# Editing a minibinder against a cellobiose PTS IIB component

The target was the cellobiose PTS family porter IIB component from Anaerococcus.

Target sequence: MKNVMLICNAGMSSSVMAKKTTKFLQEKGEDIQVDATTVASADKVFTSDKYDLILVSPQIRMKFDEFSKKAEKNNKKLAQVPFNAYAPIPSGVEAMAKIVLENI

Starting binder sequence: DPEFSRKEYESYMIDKAERLAVEVGKEDKEFERLYMEFARKMDKYFNEKTDETFDELYKAGKKLKKYLKRKGLEKYIEYVPIQ

All structures and binding outcomes here are computational predictions, with no experimental measurement behind them.

## 1. Ala39 to Leu

Changing Ala39 to Leu in the binder's second helix made predicted binding far weaker. The alanine had rested against target Phe83 and Asn84, and with leucine no reliable binding orientation emerged. There was probably room for little more than a methyl group.

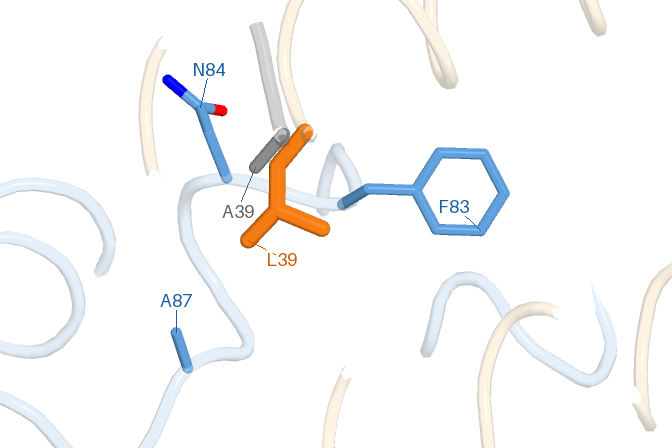
Ala39 to Leu beside target Phe83, Asn84 and Ala87, with the old side chain gray, the new one orange and target residues blue. In every panel, a dashed line is a polar contact in that particular model; the text follows the consensus of the predictions, so the two can differ.

## 2. Ile14 to Met

Ile14 to Met, in the first helix, was predicted to improve binding. Methionine kept isoleucine's contacts with target Pro58, Gln59 and Phe83 and also reached Arg61, as did binder Lys7. A longer, unbranched hydrophobic chain may follow this surface more closely. The edit was carried forward.

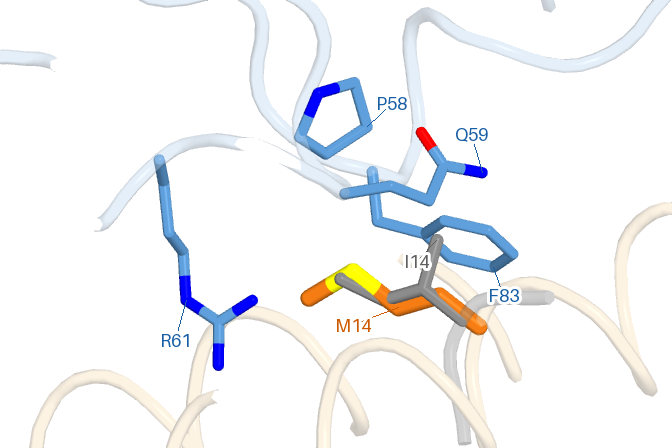
Ile14 to Met among target Pro58, Gln59, Arg61 and Phe83.

## 3. Ala17 to Leu and Asp43 to Tyr

The variant combining Ala17 to Leu with Asp43 to Tyr scored far below the best design so far. Ala17, in the first helix, had touched target Phe83, while Asp43, in the second, had hydrogen-bonded to the backbone of target Phe83 and Asn84 and to the Asn84 side chain. The variant could not be placed with confidence. Crowding or lost hydrogen bonds could explain this, but neither edit could be singled out.

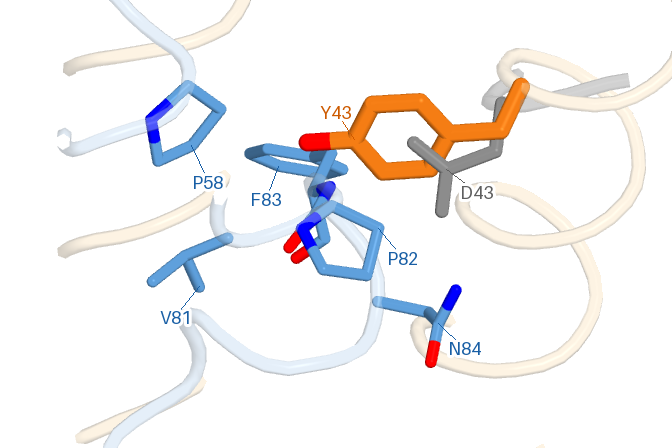
Asp43 to Tyr near target Pro82, Phe83 and Asn84, with the variant superimposed on the earlier design's pose.

## 4. Asp43 to Leu

Asp43 to Leu was predicted to destabilize the complex severely. Leucine is close to aspartate in shape, but its side chain cannot accept hydrogen bonds, and it only grazed target Pro82 and Asn84. The first helix also lost contacts with target Gln59, Arg61 and Met62, suggesting that the aspartate helped seat the whole binder.

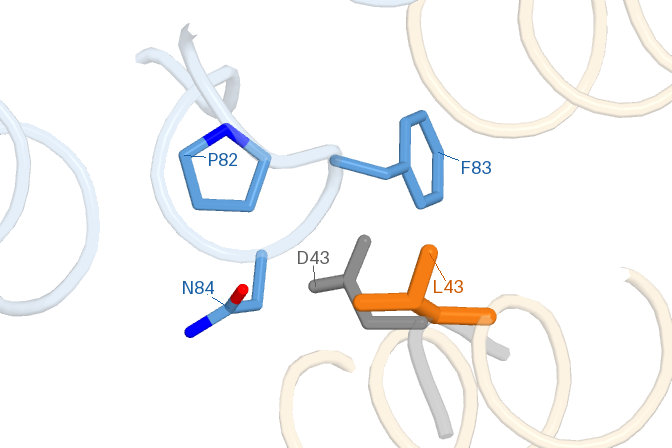
Asp43 to Leu opposite target Pro82, Phe83 and Asn84.

## 5. Phe4 to Tyr

Phe4 to Tyr left predicted binding essentially unchanged and was not kept. The phenylalanine, early in the first helix, had leaned on target Met62, whereas tyrosine found no consistent partner. Binder Glu32 also lost touch with target Ile89, so both contacts seemed dispensable.

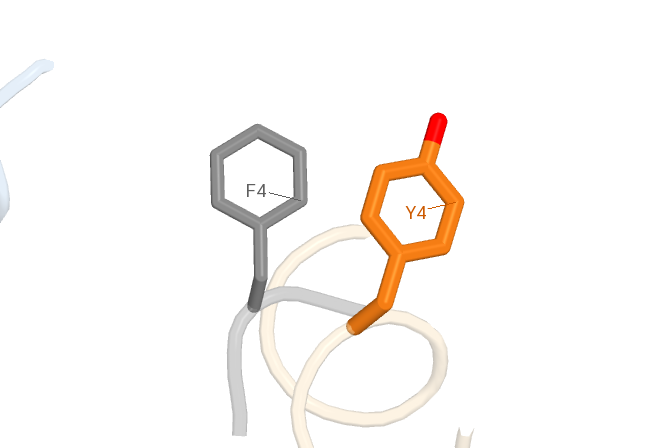
Phe4 to Tyr, with the old binder superimposed on the new pose and no target residue near enough to draw.

## 6. Ser11 to Asn

With Ser11 to Asn in the first helix, predicted binding was stronger, and this variant became the best design so far. Asparagine preserved serine's packing against target Gln59 and its hydrogen bond to that residue's backbone, and added one to target Arg61. The amide's extra reach apparently outweighed some packing lost at binder Phe4, Lys7 and Glu32, along with the closeness of positively charged Lys7 to that arginine.

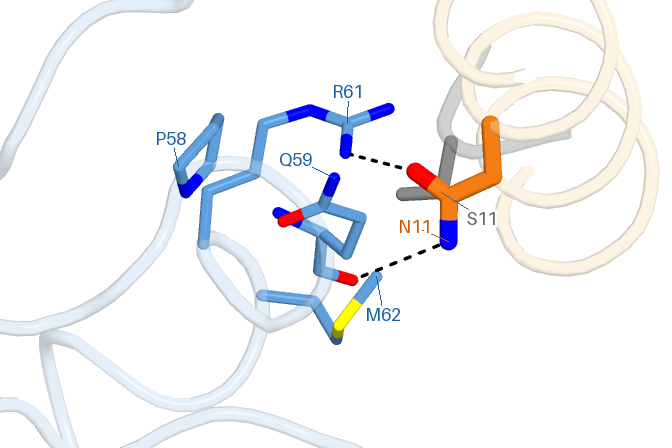
Ser11 to Asn alongside target Pro58, Gln59, Arg61 and Met62.

## 7. Met14 to Ser

Met14 to Ser was predicted to impair binding greatly. Of methionine's target partners, now Pro58, Gln59 and Phe83, the small polar serine retained only Gln59. Binder Glu10 lost its salt bridge to target Arg61, and Asn11 its bond to the Gln59 backbone, so methionine's bulk may have supported these polar contacts too.

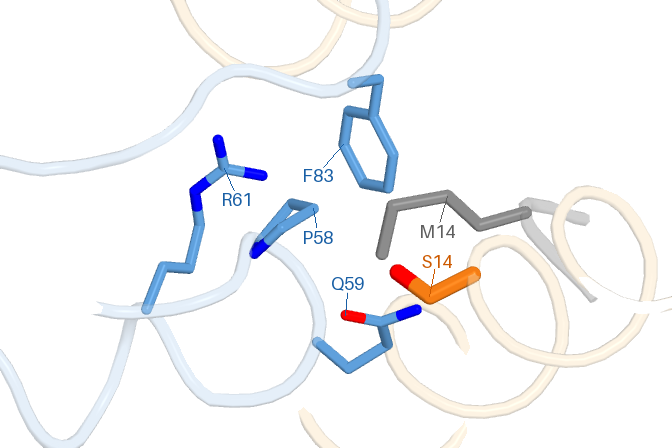
Met14 to Ser with target Pro58, Gln59, Arg61 and Phe83.

## 8. Met14 to Ala

The Met14 to Ala variant scored far below the best design so far. Alanine touched target Gln59 and Phe83 but not Pro58, and the same two polar contacts disappeared. Gains elsewhere, including a salt bridge from binder Asp43 to target Arg61, did not compensate. The position seemed to need length as well as nonpolar character.

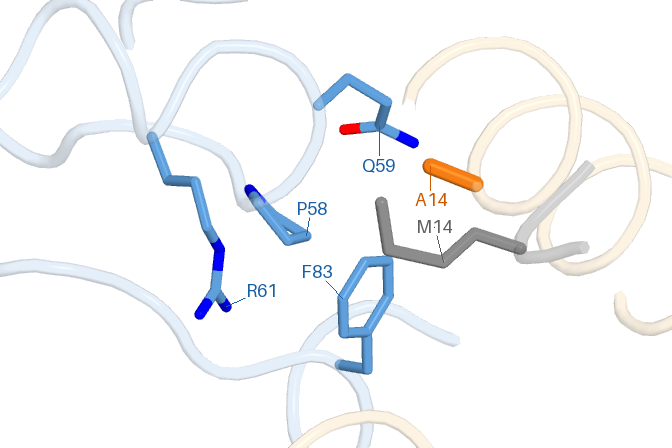
Met14 to Ala facing target Pro58, Gln59, Arg61 and Phe83.

## 9. Asp43 to Thr

After the edit Asp43 to Thr, predicted binding was much weaker. Threonine still hydrogen-bonded to target Asn84, but gave up the backbone bonds and the packing against Pro82 and Phe83. A single hydroxyl apparently could not replace a carboxylate, whose two oxygens can engage several donors at once.

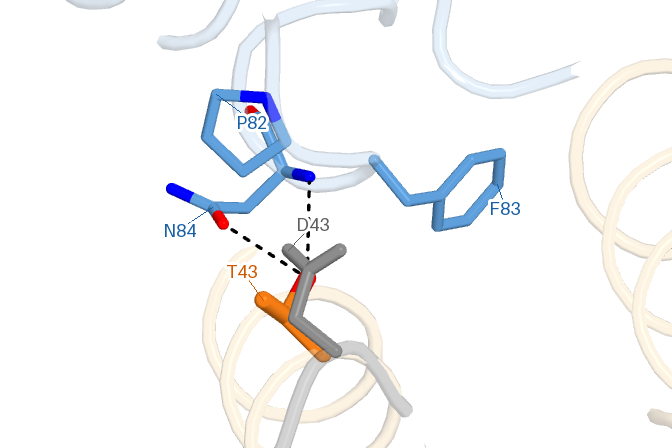
Asp43 to Thr next to target Pro82, Phe83 and Asn84.

## 10. Asp43 to Ile

Asp43 to Ile was predicted to destabilize the complex markedly. Isoleucine lay against target Phe83 and Asn84 without any of aspartate's hydrogen bonds, and binder Glu32, Met36 and Arg40 shed contacts along the same stretch of target. Despite gains on the first helix, nonpolar packing looked a poor exchange for those bonds.

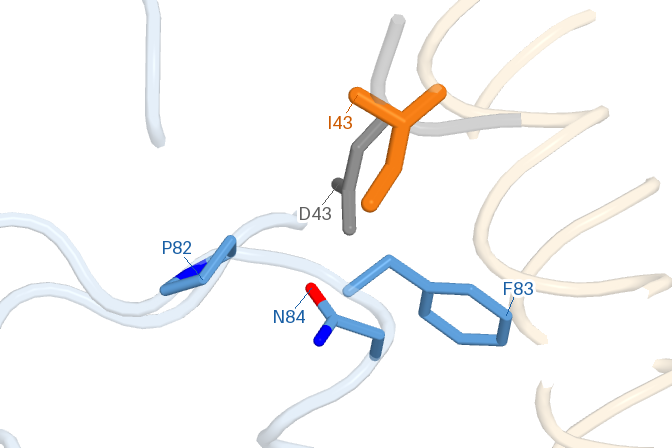
Asp43 to Ile by target Pro82, Phe83 and Asn84.

## 11. Met14 to Tyr and Asp43 to Met

Together, Met14 to Tyr and Asp43 to Met scored below the best design so far. Tyrosine met target Arg61 and Phe83 but left Pro58 and Gln59, while Met43 lay along target Pro82, Phe83 and Asn84 without hydrogen bonding. The first helix picked up contacts elsewhere, though these did not clearly explain why the loss was milder than for the single edits at position 43.

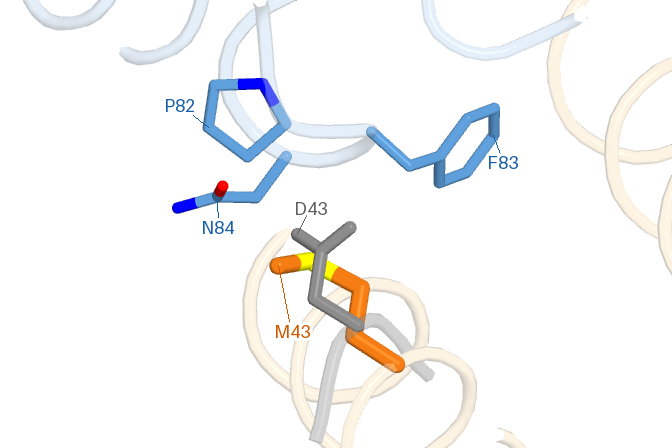
Asp43 to Met with target Pro82, Phe83 and Asn84.

## 12. Glu18 to Trp and Gly25 to Met

Pairing Glu18 to Trp with Gly25 to Met made predicted binding far weaker. Glu18, in the first helix, had hydrogen-bonded to target Ser13, and Gly25, in the following loop, had just brushed target Ile89. The variant gave no dependable model of the complex. The indole may have been too large, or the loop may have needed glycine's flexibility.

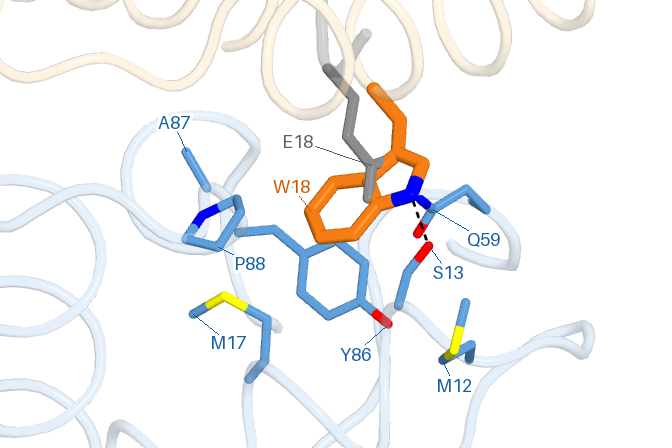
Glu18 to Trp amid target Ser13, Met17, Tyr86 and Pro88.

## 13. Lys7 to Gln and Glu18 to Phe

Lys7 to Gln with Glu18 to Phe was predicted to stabilize the complex, and both edits were kept. Gln7 stayed against target Met62 and, though it lost a backbone hydrogen bond with target Arg61, no longer placed a like charge beside it. Phe18 traded the hydrogen bond to target Ser13 for broad packing across Ser13, Val16, Met17, Tyr86 and Pro88, and binder Ala21 and Val22 also closed onto that proline. Charge relief and hydrophobic burial could both have helped, but their shares were not separated.

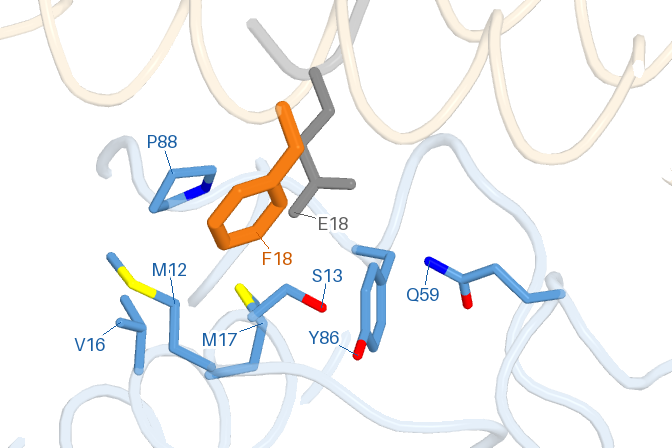
Glu18 to Phe among target Ser13, Val16, Met17, Tyr86 and Pro88.

## 14. Met14 to Tyr

Made alone on the updated design, Met14 to Tyr was predicted to impair binding severely. The ring kept contact with target Pro58 and Phe83 but lost Gln59. That modest change hardly explained so large a drop, although a rigid ring may fit poorly where methionine can bend.

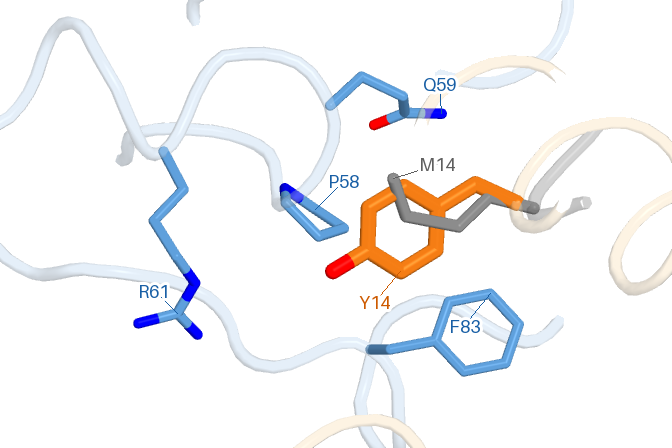
Met14 to Tyr near target Pro58, Gln59, Arg61 and Phe83.

## 15. Glu10 to Arg

Glu10 to Arg weakened predicted binding. This first-helix glutamate had formed a salt bridge with target Arg61, whereas the new arginine only skimmed target Met62. Losing the complementary charge was the likely cost.

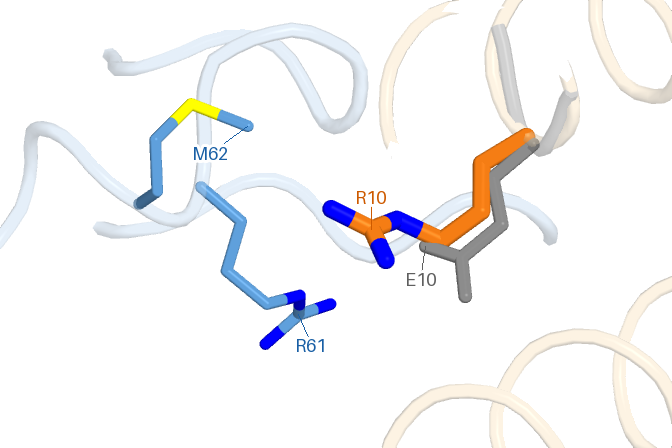
Glu10 to Arg beside target Arg61 and Met62.

## 16. Phe18 to Ile and Met36 to Tyr

The variant with Phe18 to Ile and Met36 to Tyr scored below the best design so far. Isoleucine touched target Phe83 and Tyr86, abandoning most of the patch the ring had covered. In the second helix, Tyr36 gained a hydrogen bond to target Asn84 and reached Ala95, but lost Ile89 and Gly92. Binder Asp43 also lost its bonds to target Asn84. Either edit, or both, could have been responsible.

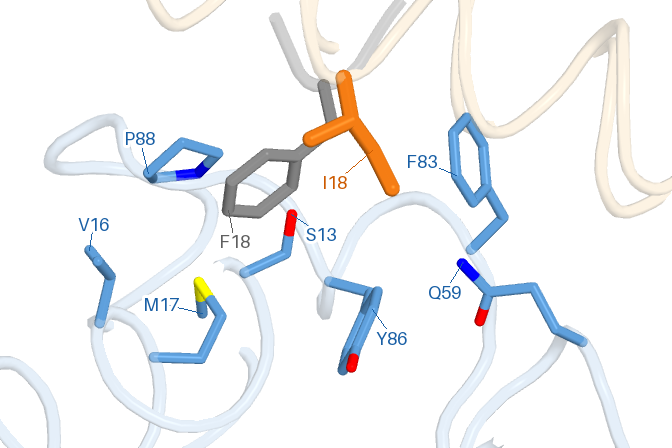
Phe18 to Ile with target Ser13, Val16, Met17, Phe83, Tyr86 and Pro88.

## 17. Met36 to His

With Met36 to His, predicted binding was weaker. Methionine had stretched across target Asn84, Ile89, Ser91 and Gly92, while histidine reached only Asn84. The shorter, more polar side chain probably could not span that surface.

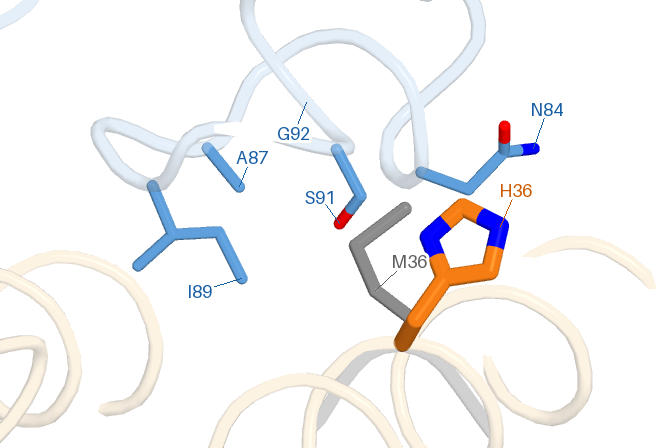
Met36 to His opposite target Asn84, Ile89, Ser91 and Gly92.

## The final design and what the target favors

The best design overall was variant 13, carrying Lys7 to Gln, Ser11 to Asn, Ile14 to Met and Glu18 to Phe. Its interface was modelled with confidence, and its predicted binding was far stronger than the starting binder's.

Final binder sequence: DPEFSRQEYENYMMDKAFRLAVEVGKEDKEFERLYMEFARKMDKYFNEKTDETFDELYKAGKKLKKYLKRKGLEKYIEYVPIQ

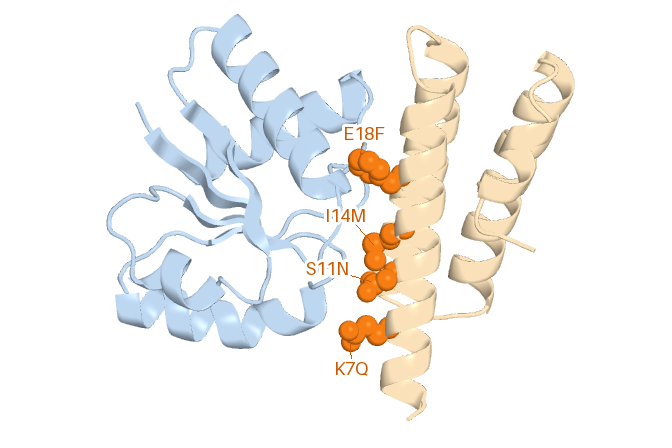
The final complex, with the target pale blue, the binder pale orange and side chains that differ from the start as orange spheres.

The predictions favored two helices gathered around target Phe83, which was contacted by binder Met14, Ala17, Ala39, Met42 and Asp43. Position 43 did best as aspartate, bonded to the target loop's backbone, and every variant replacing it fell behind. Position 14 suited long, flexible methionine over small, branched or aromatic residues, while position 39 strongly preferred alanine to leucine.

Near target Gln59 and Arg61, the predictions favored a negative charge at binder position 10 and asparagine at 11, although the latter's hydrogen bonds did not persist in the final model. Neutral Gln7 and Phe18 were favored as a pair, with the ring covering the patch around target Val16, Met17, Tyr86 and Pro88. Binder Met36 and the unedited Glu32 held the region around target Ile89 and Ser91. On this computed evidence, a designer should avoid positive charge facing target Arg61, extra bulk at binder position 39, histidine at 36, and any trade of Asp43's hydrogen bonds for packing alone.